The target is a Cthe-2314-like HEPN domain-containing protein from Bradyrhizobium.

Target sequence: MAKEQSAASYLKPDQIEKIKETLSEIEPKYNRLMFAVTHRRYGTERSWEYAQHGYGRRLGTIKRCIENVFTLIAPDESAVPDRNVLHDAQINIQAFYANVYGCIDNLAWVWVYERGLESSIPRARVGFRSNNKELRAALSHEFRLYLESIDPWLEYLIEYRDALAHRIPLYIPPGNVRLKDTDEYNALSRRMTEALYSREDVSEYEMLSFEVEKLLVFQPLIAHSVKETTGRPVFHVQMLTDFVTVEEIGYKVLDELA

Starting nanobody sequence: EVQLVESGGGLVQPGGSLRLSCAASGFTISYTHMSWVRQAPGKGLEWIGRIVRIDFTFYNPSLKSLVTISRDNSKNTLYLQMNSLRAEDTATYYCARDKSMLFTYDEPEYDYWGQGTTVTVSS

Every structure and outcome we discuss is a computed prediction, unverified by experiment.

## Round 1: Positions 56 and 101

We begin with two binder mutations, Phe56 to Tyr and Met101 to Gly, and the variant is predicted to associate less readily than the parent sequence, our best design so far. In CDR2, Tyr56 adds hydrogen bonds to the backbone of target Lys18 and Ile19. In CDR3, glycine gives up methionine's packing against target Pro152 and Trp153. That loss may outweigh the new bonds, but we cannot separate the mutations, and neither is kept.

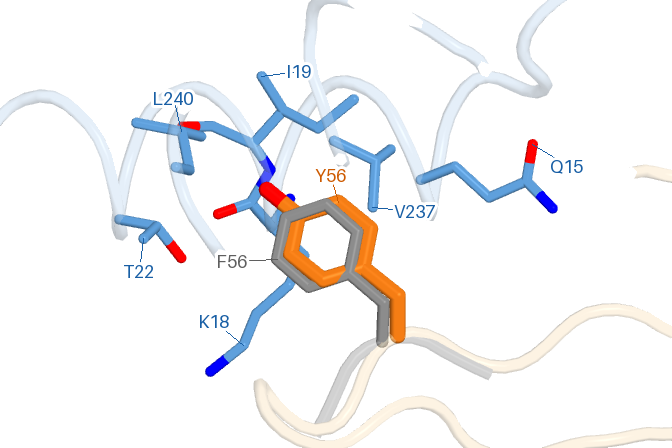
Phe56 to Tyr, with the old side chain gray, the new one orange, and target residues including Lys18, Ile19 and Val237 blue. Here and below, any dashes link polar atoms that lie close in one sampled model; the text follows the consensus of the predictions, so the two can differ.

## Round 2: Positions 55 and 57

Asp55 to Gln with Thr57 to Ser, both in CDR2, presumably leaves binding on par with the parent sequence. Either residue at 55 only grazes target Lys18. Ser57 loses a backbone hydrogen bond to target Gln15, apparently at little cost. We keep the parent.

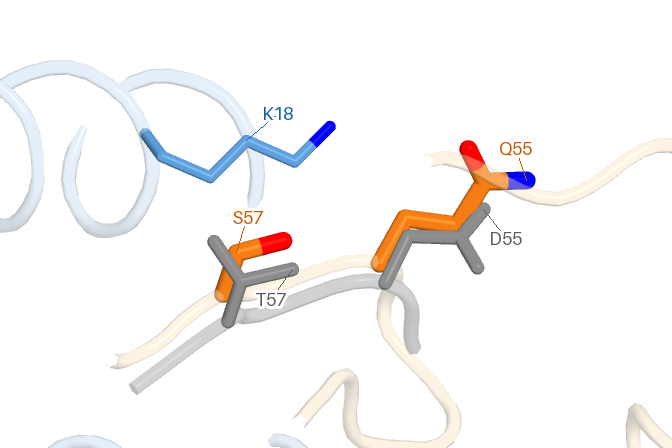
Asp55 to Gln and Thr57 to Ser, with target Lys18.

## Round 3: Position 56

The prediction places Phe56 to Leu above the parent sequence. Leucine retains the ring's contacts with target Lys18, Ile19 and Val237 and adds Gln15, while binder Phe58 picks up target Leu11. A smaller, branched hydrophobe may fit better between these helices. Leu56 carries forward.

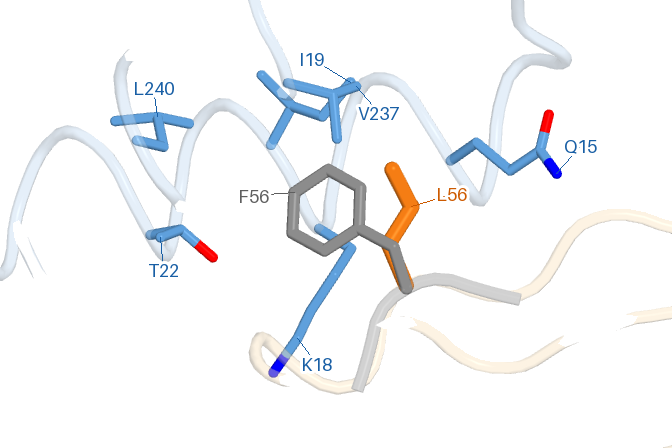
Phe56 to Leu among target Gln15, Lys18, Ile19 and Val237.

## Round 4: Position 53

With Arg53 to Gly in CDR2, predicted recognition of the target is better. Arginine lies against target Thr241, hydrogen-bonds to Thr245 and forms a salt bridge with Glu248; glycine merely brushes Thr241. The binder shifts, and its Tyr31 loses target Tyr146 and Lys252. These losses do not explain the improvement, but Gly53 stays.

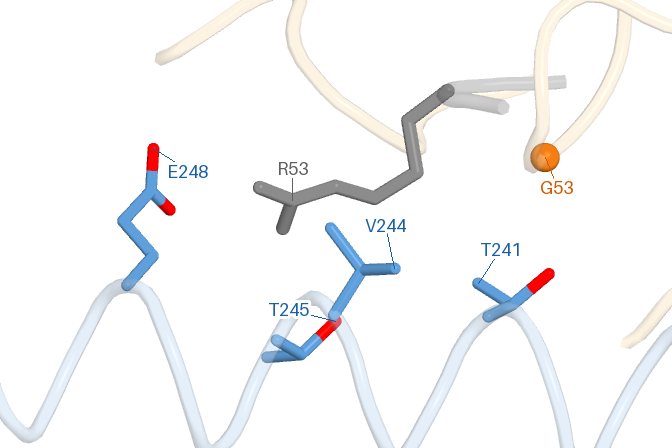
Arg53 to Gly beside target Thr241, Val244, Thr245 and Glu248.

## Round 5: Arginine at 107

Built into the parent sequence, Glu107 to Arg is expected to loosen binding greatly. This CDR3 glutamate rests against target Ala2 and Lys3, whereas arginine finds no lasting partner. Binder Trp47 also loses target Gln5, and binder Tyr105 loses target Ala8 and Ser9. Perhaps a positive charge repels Lys3 and the target's amino terminus. We keep glutamate.

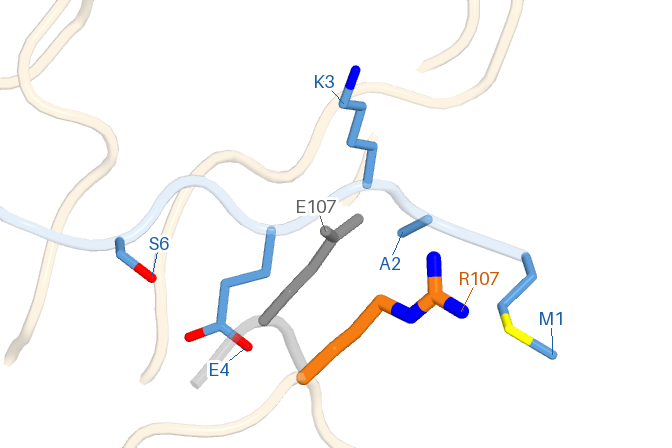
Glu107 to Arg near target Met1, Ala2, Lys3, Glu4 and Ser6.

## Round 6: Tryptophan at 107

Versus the parent sequence, Glu107 to Trp is predicted to bind far worse. Again the contacts with target Ala2 and Lys3 disappear, as does binder Trp47's contact with target Gln5. Tryptophan is neutral, so repulsion cannot explain both rounds. Lost negative charge or added bulk could. Glu107 remains.

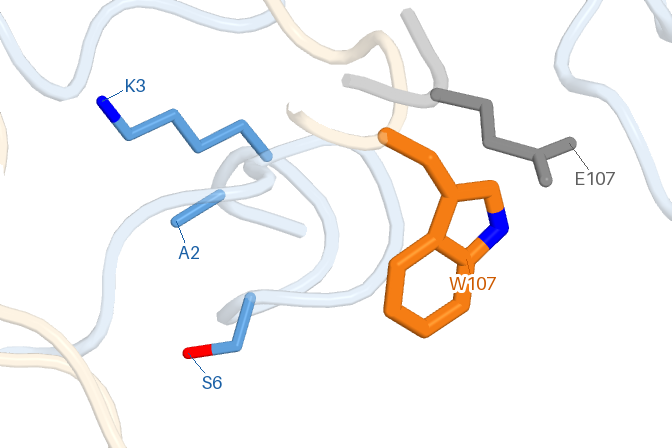
Glu107 to Trp near target Ala2, Lys3 and Ser6.

## Round 7: Position 55

The Asp55 to Tyr variant is modelled to associate far less readily than the parent sequence. Where aspartate skims target Lys18, tyrosine reaches Val244 and hydrogen-bonds to Lys29. But binder Trp47, Ile54 and Thr104 lose target Gln5, Thr22 and Arg232, respectively. Accommodating the ring seems to disturb the wider interface, and we drop it.

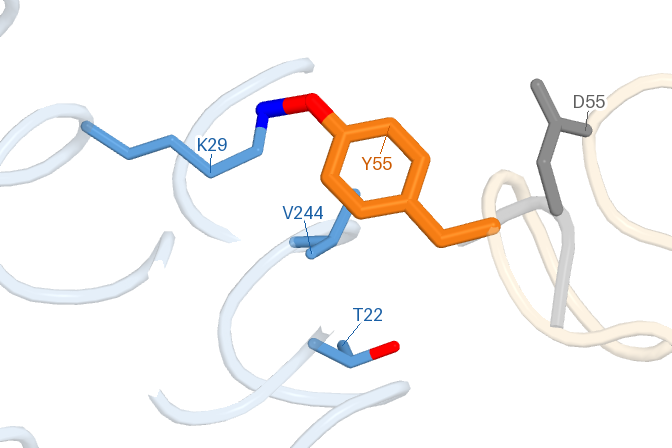
Asp55 to Tyr, with the old binder overlaid on the new pose, beside target Thr22, Lys29 and Val244.

## Round 8: Positions 53 and 58

For binding, Gly53 to Lys with Phe58 to Asp presumably makes the design superior to the parent sequence. Lysine restores the kind of contacts arginine made, including the hydrogen bond to target Thr245 and the salt bridge with Glu248. Asp58, also in CDR2, trades packing against target Leu11 and Gln15 for a hydrogen bond to Gln15. The binder repositions, and its Tyr31 regains target Tyr146 and Lys252. Both mutations carry forward, though we can credit neither alone.

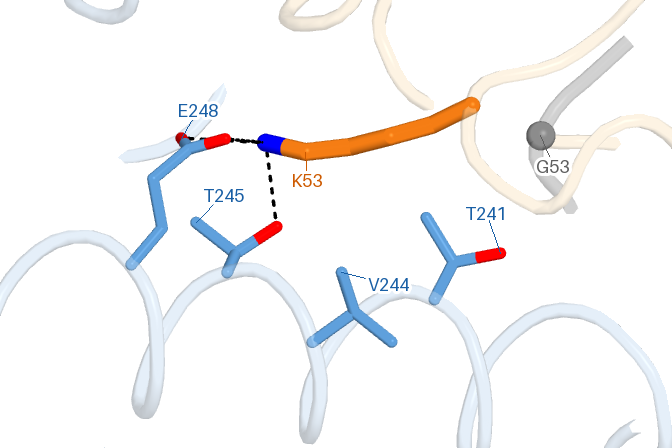
Gly53 to Lys beside target Thr241, Val244, Thr245 and Glu248.

## Round 9: Positions 52 and 55

Val52 to Ile with Asp55 to Gly comes out above the parent sequence in the prediction. Valine has no stable partner, while the longer isoleucine just reaches target Val237 and Thr241. Position 55 still only grazes target Lys18, and binder Ile54 gains target Val244. Extra hydrophobic surface or glycine's backbone freedom may help CDR2 settle. We keep both.

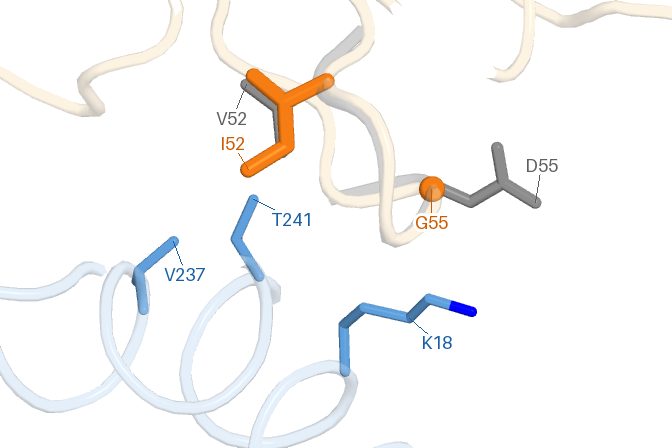
Val52 to Ile and Asp55 to Gly, with target Lys18, Val237 and Thr241.

## Round 10: Position 31

With Tyr31 to Phe in CDR1, predicted recognition is essentially unchanged. The ring still lies against target Tyr146, Glu248 and Lys252, losing only its hydrogen bond to Lys252. The hydroxyl therefore looks dispensable, but the parent sequence stands.

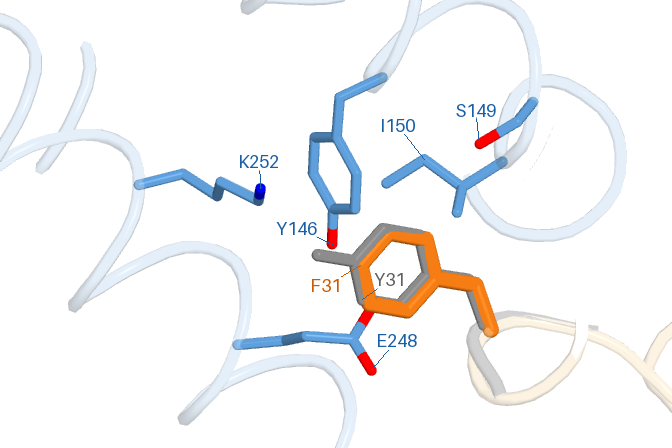
Tyr31 to Phe among target Tyr146, Ile150, Glu248 and Lys252.

## Round 11: Positions 31 and 53

Introduced together, Tyr31 to Ile and Lys53 to Asn are expected to preserve the parent sequence's binding. Ile31 exchanges the ring's contacts for target Ile150. Asn53 loses the salt bridge but hydrogen-bonds to target Thr245 and the backbone of Thr241. Binder Thr28 and Ser30 take up target Tyr146 and Glu248, respectively, which may offset losses here and elsewhere. Neither mutation is kept.

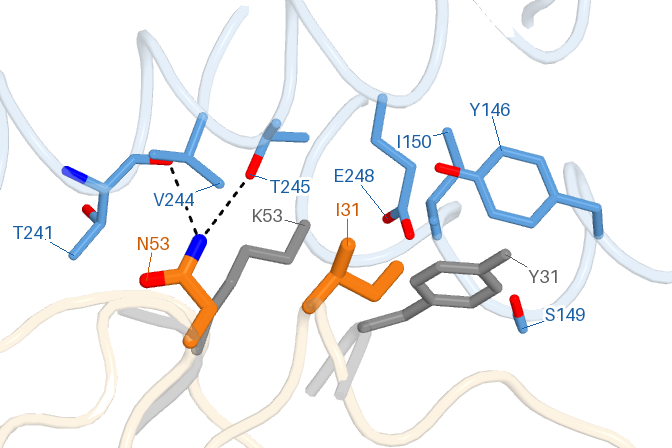
Tyr31 to Ile and Lys53 to Asn, with target Tyr146, Ile150, Thr241, Thr245 and Glu248.

## Round 12: Position 56

Versus the parent sequence, Leu56 to Ile is predicted to bind about equally well. Leucine now touches target Gln15 and Ile19; isoleucine adds Lys18 and Val237 without evident benefit. Either branched hydrophobe seems to suit this patch, and leucine stays.

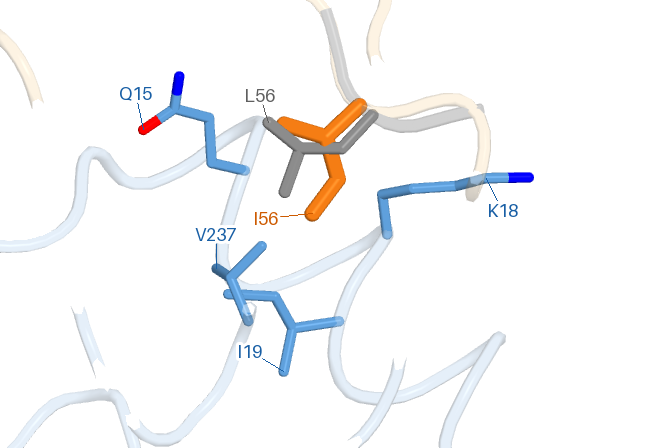
Leu56 to Ile among target Gln15, Lys18, Ile19 and Val237.

## Round 13: Position 101

The Met101 to Phe variant is modelled to associate about as readily as the parent sequence. Phenylalanine keeps the packing against target Ile150 and Trp153 and the backbone hydrogen bond to Gln238, and adds Pro152. This nonpolar surface apparently accepts either large hydrophobe. We retain methionine.

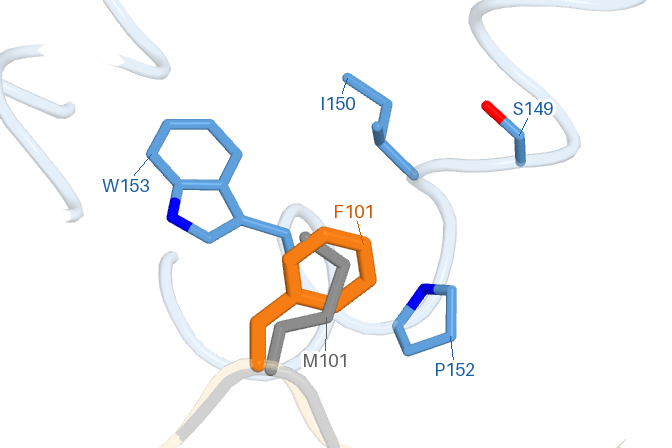
Met101 to Phe beside target Ser149, Ile150, Pro152 and Trp153.

## Round 14: Position 104

Thr104 to Glu in CDR3 presumably leaves binding on par with the parent sequence. Glutamate still touches target Gly231 and adds hydrogen bonds to the backbone of Gly231 and Arg232. Meanwhile, binder Asp58 loses its salt bridge with target Lys12, so gain and loss may cancel. Threonine stays.

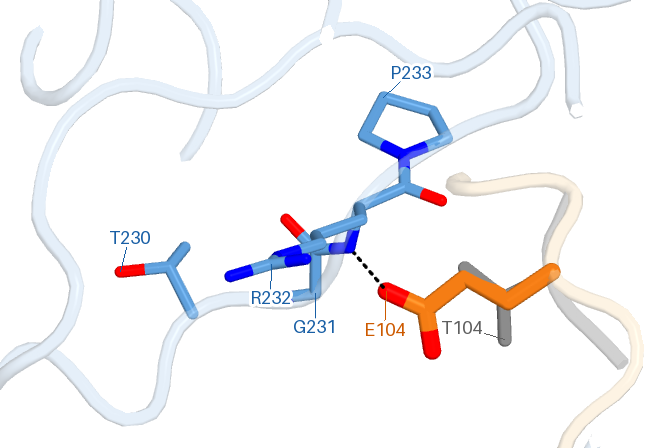
Thr104 to Glu beside target Thr230, Gly231, Arg232 and Pro233.

## What the target wants

The best design comes from round 9 and is predicted to bind far better than the start. It carries Val52 to Ile, Arg53 to Lys, Asp55 to Gly, Phe56 to Leu and Phe58 to Asp.

Final sequence: EVQLVESGGGLVQPGGSLRLSCAASGFTISYTHMSWVRQAPGKGLEWIGRIIKIGLTDYNPSLKSLVTISRDNSKNTLYLQMNSLRAEDTATYYCARDKSMLFTYDEPEYDYWGQGTTVTVSS

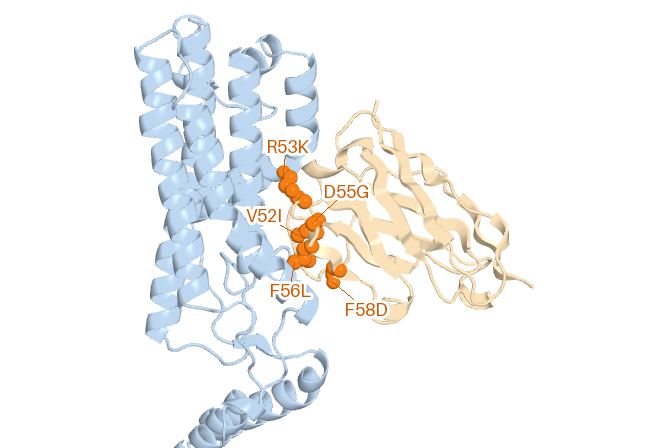
The final complex, with the target pale blue, the binder pale orange and side chains that differ from the start as orange spheres.

The predictions favor a CDR2 that presents aliphatic side chains to the target's helices: Ile54 against target Leu240 and Val244, and leucine or isoleucine at 56 against target Ile19. They favor Ile52 paired with Gly55, and Lys53 paired with Asp58, whose charges meet target Glu248 and Lys12, although the salt bridge at 53 appears replaceable. In CDR1, either tyrosine or phenylalanine serves at 31.

In CDR3, they favor a large hydrophobe at 101 against target Trp153. Binder Leu102, Phe103 and Tyr105, never varied here, engage target Tyr156, Val234 and Tyr10, respectively. Above all, the predictions argue against tyrosine at binder position 55 and against replacing Glu107 with a bulky neutral or positive residue.